Researcher: The target is a DUF192 domain-containing protein from Halomonas: MIPTRRLILAGLAALPLSLALSPAPLLATEGEPPTLETLPLVIHGEARRHAFTVEVARTIPERSRGLMERDHLDEEAGMLFLYRDAQSPRNGFWMYRTRIPLDIAFIGEDERIAAIRTMLPCASDQPSACPVTYPGVSYRAALEVNAGTFERLGIAEGDCVSWPGSAGHCLPAPDGGEGADPGASSAPDE

The starting design is a 66-residue minibinder: DEEDTEEDKQEYIEEQVEIFEPFPKAFPGEPAEEIIEKFMEKLPEVALKDPELAKRLRERLRKVLQ

A model of the two together, with the target as the first chain:
């Protein structure tokens, strides 16, 4: 006779063995990854400012996924990749599982665009066949937008980039001194 | 303050293992460690300041090749 213990354990076995590991997947990986934070971003061009709304990739898996599997990106949309540490000139980007062509701006610690590249979709589903695009410069952030965007807007290397949480190198000095400019004529009063 | 958690690191490893599974087909007859290093060179994060994560990932990739 099989003891009722198995029956009770079946009720409580919903507790033990495999069940104690309640699905942490309640979180991000259950079918759709969580929606990334979005921020306003401004590129300060020579002639004008250019506004974008960017998704922000901050963690290793967020940055690794990037814009993979997207079928479109709105004209003023993009993805901002944020790093805690300076990235090597050899830390590149690839287009594995990326269906839309992209421009990428590599942003230095001075918050200026240090390099721009255009990346085409990888035509292969074999990751070994997807090339890596290298910046050839050190960077702390990267911005991906639709291919052709930077050329169309006249955005170039040296242009400054600002977003909420950036160091604010592109923004005017806090209100405290009119005409305070570090490299201009007379020194401001304090 | 977006520190990578252990869950983030594990998720990253699992994603890279998935991408790696078909990768060795391009390199028939090459030693396992050479195939792994060719893959690691494509990973923007692993050349970073996280040698422990890179070590964990290599160990998992070796299991795929066994």
């Amino acid at each position: 006779m099989i003891p009722t213990r198995r029956l009770i354990l079946a009720g409580l076995a919903a507790l033990p063995l495999s069940l104690a590991l309640s699905p942490a997947p309640l979180l991000a990986t259950e079918g759709e990854p969580p929606t990334l934070e979005t921020l306003p971003l401004v590129i300060h061009g020579e002639a004008r400012r250019h506004a974008f709304t960017v998704e922000v990739a901050r963690t290793i898996p967020e940055r690794s996924r990037g814009l993979m599997e997207r079928d479109h990106l709105d004209e003023e949309a993009g993805m901002l990749f944020l790093y805690r540490d300076a990235q090597s000139p050899r830390n590149g980007f690839w287009m594995y599982r990326t269906r839309i062509p992209l421009d990428i701006a590599f942003i230095g610690e001075d918050e200026r665009i240090a390099a721009i590249r255009t990346m085409l979709p990888c035509a292969s589903d074999q990751p070994s066949a997807c090339p890596v695009t290298y910046p050839g410069v050190s960077y702390r952030a990267a911005l991906e937008v639709n291919a052709g965007t930077f050329e169309r807007l006249g955005i170039a290397e040296g242009d400054c980039v600002s977003w909420p949480g950036s160091a604010g190198h592109c923004l005017p000095a806090p209100d405290g001194g009119e005409g305070a400019d570090p490299g201009a004529s007379s020194a401001p009063d304090e | 303050d977006e520190e990578d958690t252990e869950e983030d690191k594990q998720e990253y490893i699992e994603e890279q293992v998935e991408i790696f599974e078909p990768f060795p087909k391009a390199f028939p007859g090459e030693p396992a460690e050479e195939i792994i290093e060719k893959f690691m060179e494509k990973l923007p994060e692993v050349a970073l300041k996280d040698p422990e994560l890179a070590k964990r990932l290599r160990e998992r990739l070796r299991k795929v090749l066994q």

Where do they meet?

Modeller: All structures and binding effects here are computed predictions, not measurements. The binder's opening loop and first helix lie along target Thr59, Ile60, Pro61, Ser64 and Arg65. Binder Ile19, Pro22, Phe23, Phe27 and Lys42 cover a patch around target Trp94, Pro127 and Ser128, while the third helix meets target Arg63, Tyr83 and Asn91. The starting design is the current lead.

Researcher: Does the binder variant Lys42Tyr + Pro44Asp lose or gain affinity relative to it?

Modeller: It is predicted to lose a great deal. In the second helix, Lys42 rests against target Trp94, Ser128 and Val132 and hydrogen-bonds to the Cys130 backbone. Pro44, in the third, touches target Asn91. The variant has no reliable bound structure, and neither substitution can be singled out.

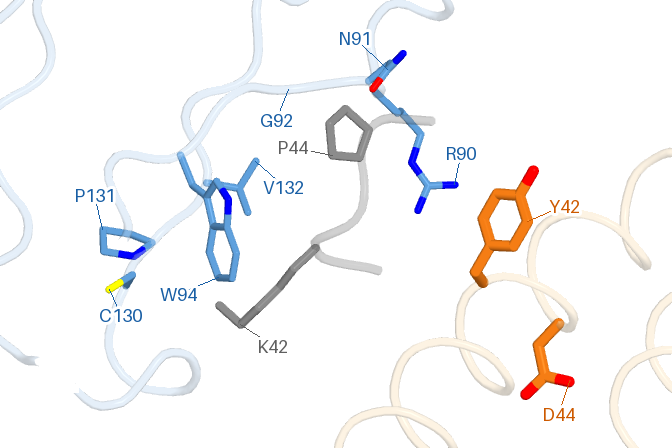
Lys42Tyr + Pro44Asp is overlaid on the earlier pose near target Asn91, Trp94 and Cys130, with old side chains gray, new ones orange and target residues blue. Each close-up shows one of several predicted models, with close polar atoms joined by dashes; the text goes by what most predictions agree on, which may be fewer bonds.

Researcher: Estimate whether Asp4Phe improves, impairs or maintains binding.

Modeller: It likely impairs binding severely. Asp4, in the opening loop, sits against target Thr59 and Ile60 and hydrogen-bonds to the Ile60 backbone. A phenyl ring cannot accept that bond, which may be why no convincing complex emerges.

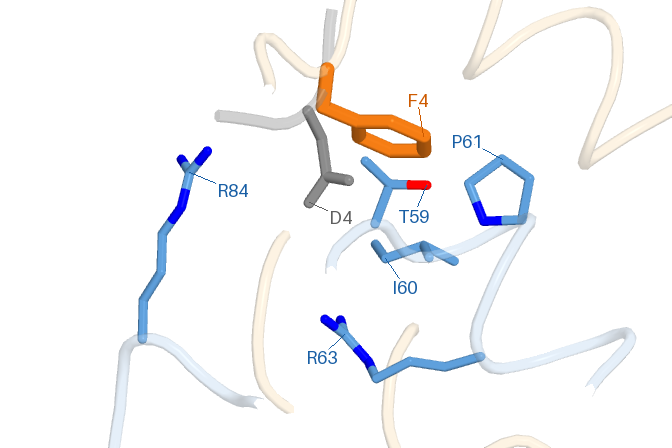
Asp4Phe is shown with target Thr59, Ile60, Pro61, Arg63 and Arg84.

Researcher: Suppose Asp4Ile were introduced instead. What would happen to binding?

Modeller: It would probably weaken sharply, again with no dependable placement. Aromatic and branched hydrophobes both fare badly, suggesting that the polar bond to target Ile60 matters more than added nonpolar surface.

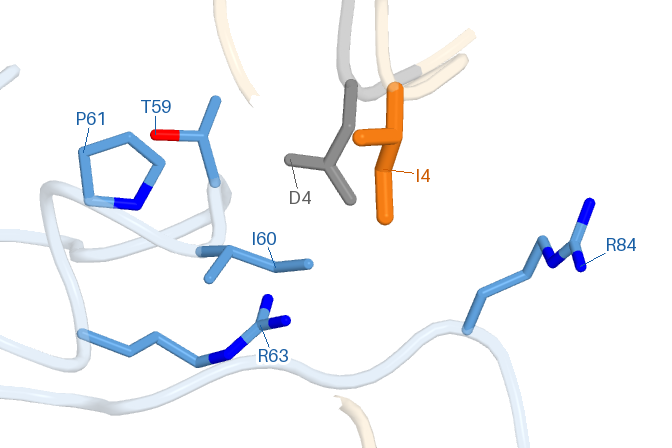
Asp4Ile is shown with target Thr59, Ile60, Pro61, Arg63 and Arg84.

Researcher: Assess whether Pro44Ala is likely to gain or lose affinity.

Modeller: It is likely to lose heavily. Proline touches target Asn91, and its rigid ring may help shape the start of the third helix. With alanine, the binder's position becomes uncertain.

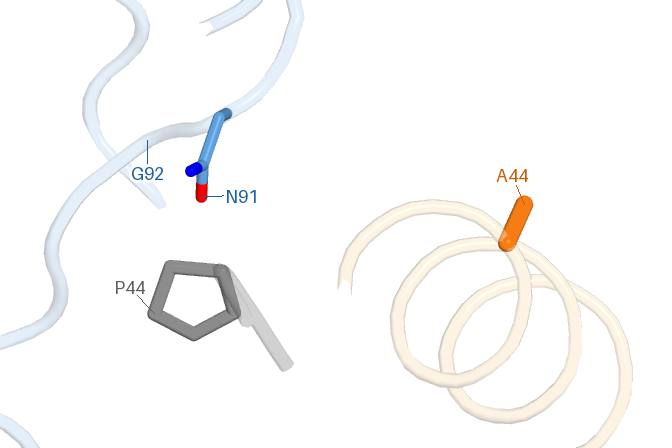
Pro44Ala is overlaid on the earlier pose beside target Asn91 and Gly92.

Researcher: Does Asp8Pro + Glu41Lys gain or lose affinity?

Modeller: Predicted affinity falls steeply. Asp8 lies against target Thr59 and Pro61, while Glu41, in the second helix, only grazes target Tyr134. Proline could distort the first helix, but the new contacts are unresolved and the charge reversal may also contribute.

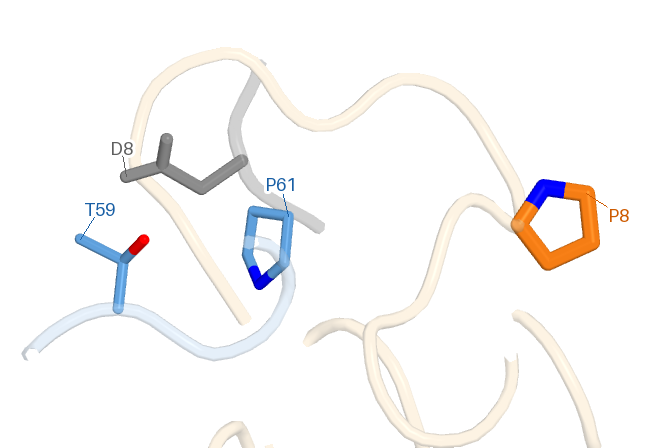
Asp8Pro is overlaid on the earlier pose beside target Thr59 and Pro61.

Researcher: Would Glu11Trp + Tyr12Arg improve, impair or maintain binding?

Modeller: It likely impairs it greatly. Both first-helix residues touch target Pro61. Glu11 also forms a salt bridge with target Arg65, and Tyr12 covers target Ile60 and Ser64. No clear pose remains, perhaps because removing an acid and adding a base suits this arginine-bearing surface poorly.

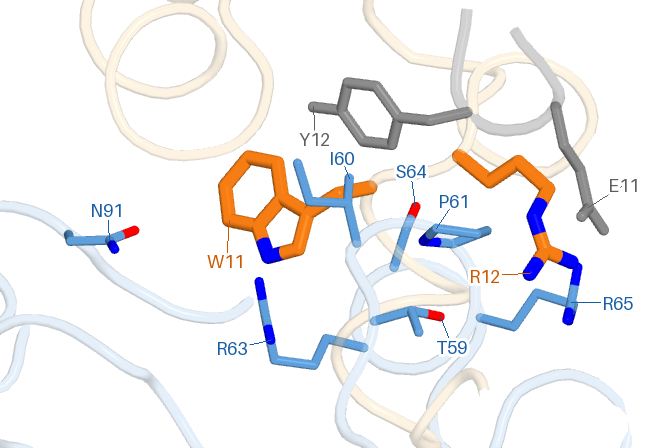
Glu11Trp + Tyr12Arg is overlaid on the earlier pose near target Ile60, Pro61, Ser64 and Arg65.

Researcher: What would happen with Glu15Phe + Pro44His?

Modeller: Binding would probably be much weaker. The pair removes the first-helix salt bridge from Glu15 to target Arg65, along with the proline beside target Asn91. Neither new ring can be placed reliably, and their effects cannot be separated.

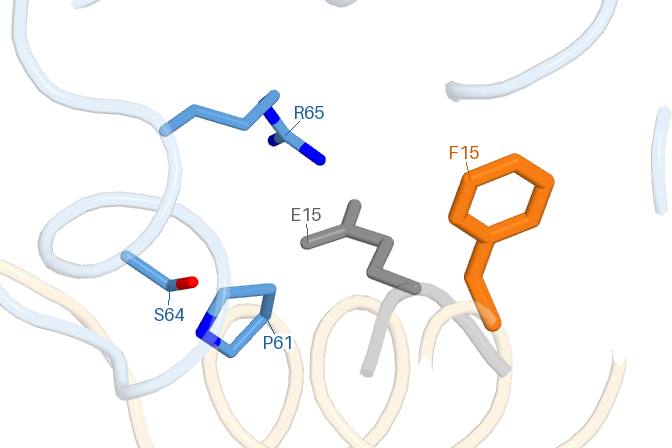
Glu15Phe is overlaid on the earlier pose near target Pro61, Ser64 and Arg65.

Researcher: Is Glu7Leu likely to gain or lose affinity?

Modeller: It is likely to lose a lot. Glu7, in the first helix, has no persistent target contact, yet the leucine variant finds no settled binding mode. The contacts do not explain this.

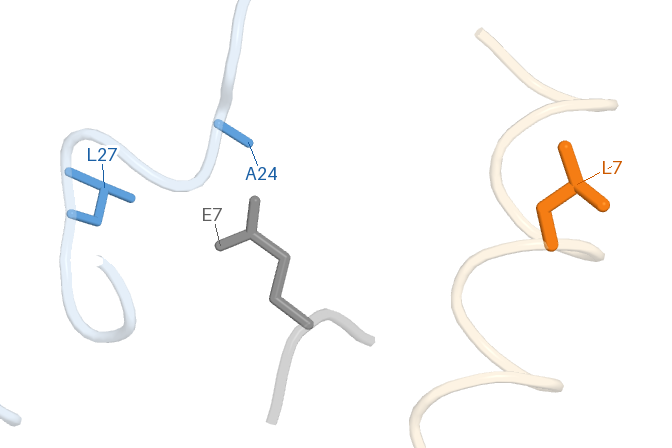
Glu7Leu is overlaid on the earlier pose with target Ala24 and Leu27.

Researcher: Does Pro44Ala + Glu45Gln lose or gain against the current lead?

Modeller: Neither; predicted affinity is about the same, so the starting design stays. Ala44 touches target Asn91 and Gly92. Gln45 keeps glutamate's contact with target Tyr83 but loses Ile60 and the Arg63 salt bridge. Binder Val46 now meets target Ile60, and binder Lys49 hydrogen-bonds to the target's Ala86 backbone. Since Pro44Ala alone fares so badly, Glu45Gln appears to compensate, perhaps by letting the third helix settle differently.

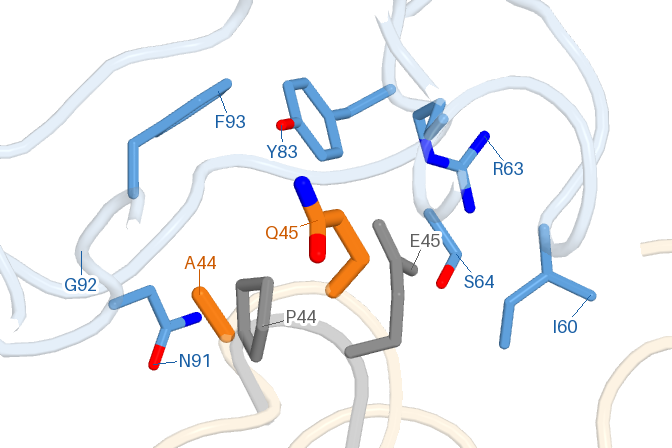
Pro44Ala + Glu45Gln is shown with target Ile60, Arg63, Tyr83, Asn91 and Gly92.

Researcher: Estimate the effect of Asp8Ser + Tyr12Met on binding.

Modeller: It likely impairs binding badly. Asp8 and Tyr12 both lean on target Pro61 and its neighbours. A smaller side chain and a flexible one may cover that stretch less well, though no trustworthy pose shows which matters.

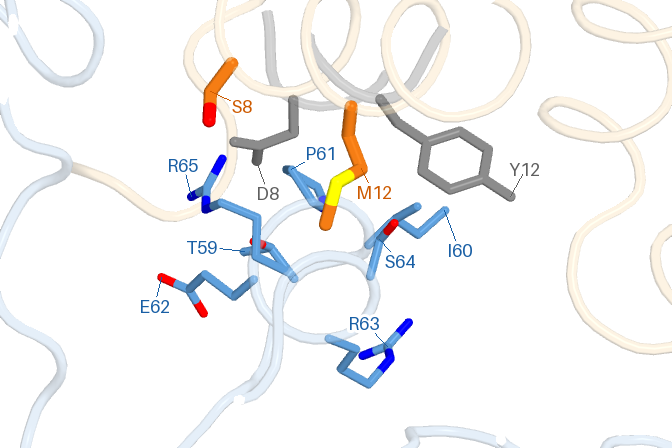
Asp8Ser + Tyr12Met is overlaid on the earlier pose near target Thr59, Ile60, Pro61 and Ser64.

Researcher: Suppose Glu18Asp were introduced. What would follow?

Modeller: Binding would probably weaken greatly. Glu18, in the first helix, only brushes target Arg97, and the variant has no well-defined placement. Aspartate keeps the charge but is shorter and less favorable in helices. Either could matter, as so faint a contact hardly explains the loss.

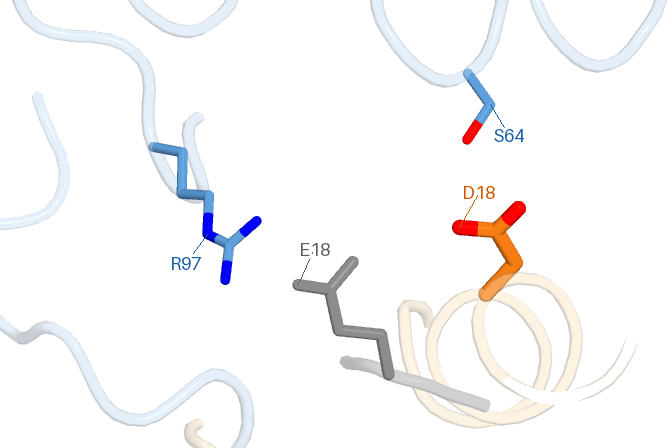
Glu18Asp is overlaid on the earlier pose near target Ser64 and Arg97.

Researcher: Assess whether Asp8Phe + Pro44Thr gains or loses affinity.

Modeller: A large loss is likely. A bulky ring replaces the aspartate beside target Thr59 and Pro61, and threonine replaces the proline at target Asn91. The new contacts are uncertain, and either change could be responsible.

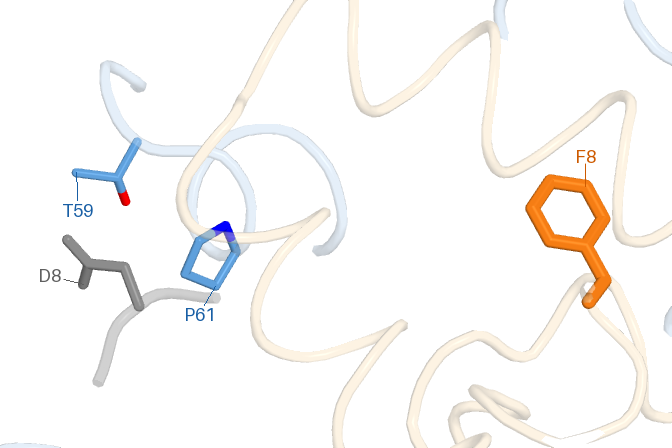
Asp8Phe is overlaid on the earlier pose beside target Thr59 and Pro61.

Researcher: Does Glu15Met lose or gain affinity?

Modeller: It is predicted to gain, and becomes the current lead. Methionine gives up the salt bridge to target Arg65 but still lies against that residue, and also reaches Pro61 and Ser64. A flexible nonpolar chain seems to fit here better than a charge. Elsewhere, binder Glu3 meets target Arg84, the Glu45 backbone hydrogen-bonds to target Asn91, and Lys49 bonds to the target's Ala86 backbone.

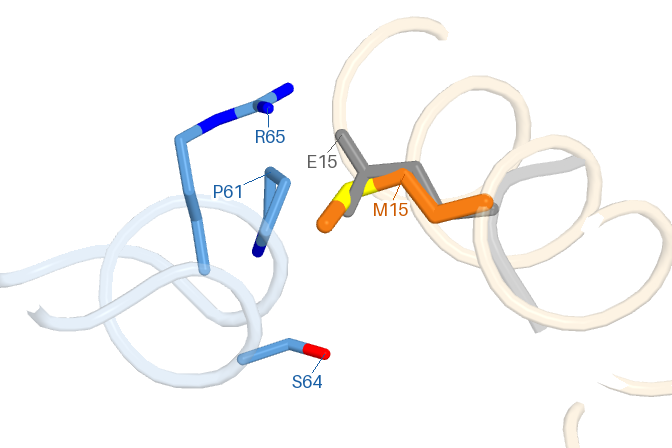
Glu15Met is shown with target Pro61, Ser64 and Arg65.

Researcher: Added to that lead, does Glu2Pro + Gln16Ser improve, impair or maintain binding?

Modeller: It likely improves binding, and both are carried forward. In the opening loop, Glu2 skims target Arg58 and Arg84, whereas proline skims only Arg84. In the first helix, Ser16 drops glutamine's hydrogen bond to target Ser64 and makes no lasting contact. Binder Asp1 gains a salt bridge to target Arg58, while Glu3, Lys42 and Glu45 lose their packing against target Arg84, Val132 and Ile60, respectively. Proline might steady the loop, but the contacts do not clearly explain the gain, and neither substitution is isolated.

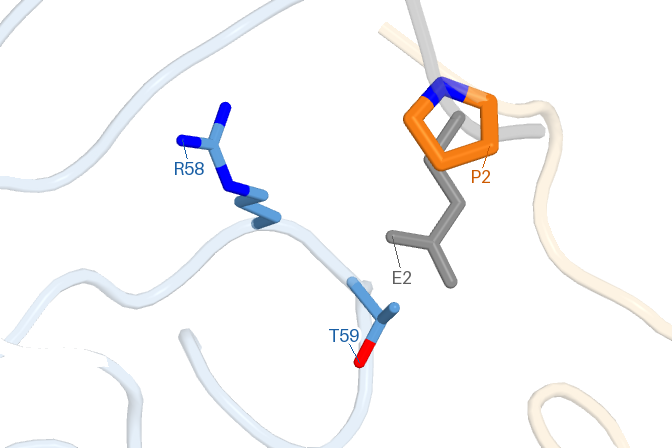
Glu2Pro is shown with target Arg58 and Thr59.

Researcher: Suppose Pro44Ala were introduced into this lead. What would happen?

Modeller: Binding would probably weaken drastically, so proline stays. Here it contacts target Asn91 and Gly92, and alanine again leaves no credible complex. The accumulated substitutions apparently do not cushion its removal.

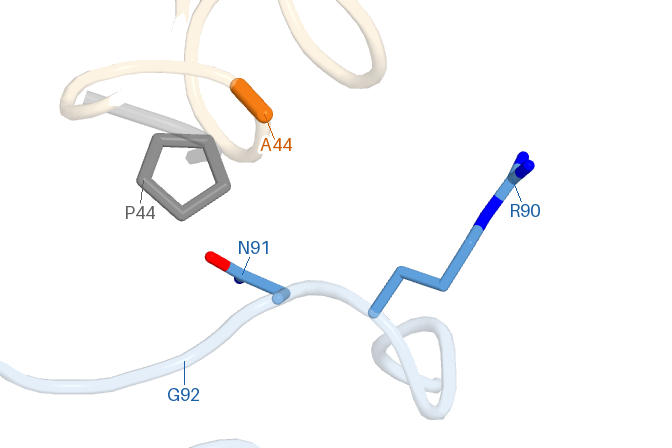
Pro44Ala is overlaid on the earlier pose near target Arg90, Asn91 and Gly92.

Researcher: Is Lys49Asn likely to gain or lose affinity?

Modeller: It is likely to gain, and becomes the current lead. This third-helix position trades a hydrogen bond to the target's Ala86 backbone for one to Gln87. Binder Glu45, Val46 and Leu48 pick up packing against target Tyr83, Ile60 and Asn91, respectively. The shorter, neutral amide may let the helix sit closer.

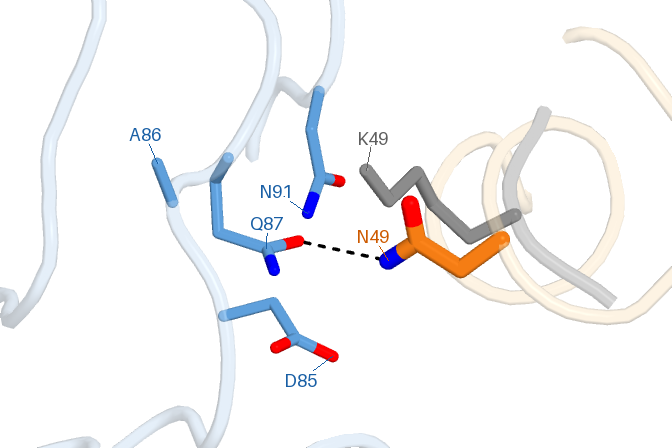
Lys49Asn is shown with target Asp85, Ala86, Gln87 and Asn91.

Researcher: Which design is best overall?

Modeller: The one carrying Glu2Pro + Glu15Met + Gln16Ser + Lys49Asn, predicted to bind far better than the start: DPEDTEEDKQEYIEMSVEIFEPFPKAFPGEPAEEIIEKFMEKLPEVALNDPELAKRLRERLRKVLQ

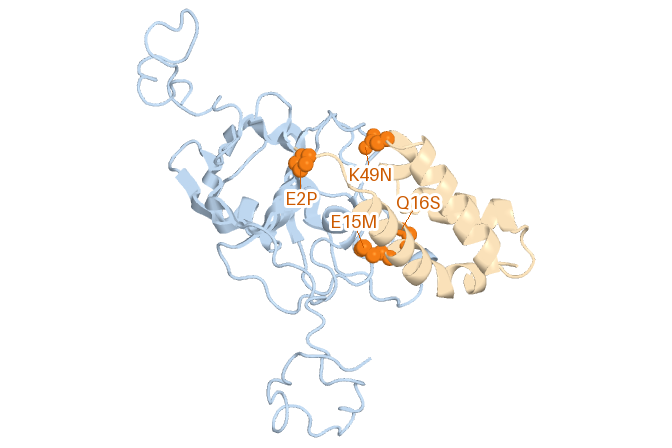
The whole final complex shows the target in pale blue and the binder in pale orange, with side chains that differ from the start as orange spheres.

Researcher: What does this target want from a binder?

Modeller: Along target Thr59 to Arg65, the predictions favor a hydrogen-bond acceptor at binder position 4, retention of Asp8, Glu11 and the aromatic Tyr12, and a flexible nonpolar chain at 15. Binder Ile19, Pro22, Phe23, Phe27 and Lys42 supply largely nonpolar packing around target Trp94, Pro127 and Ser128, though no variant isolates their roles. Binder acids at 1, 3, 11, 18 and 45 pair with target Arg58, Arg84, Arg65, Arg97 and Arg63, respectively. The third helix does best with proline at 44, against target Asn91 and Gly92, and a short amide at 49, facing target Gln87.

The predictions argue against hydrophobes at binder positions 4 and 7, shortening Glu18, and replacing Pro44, whose loss is tolerated here only as Pro44Ala + Glu45Gln.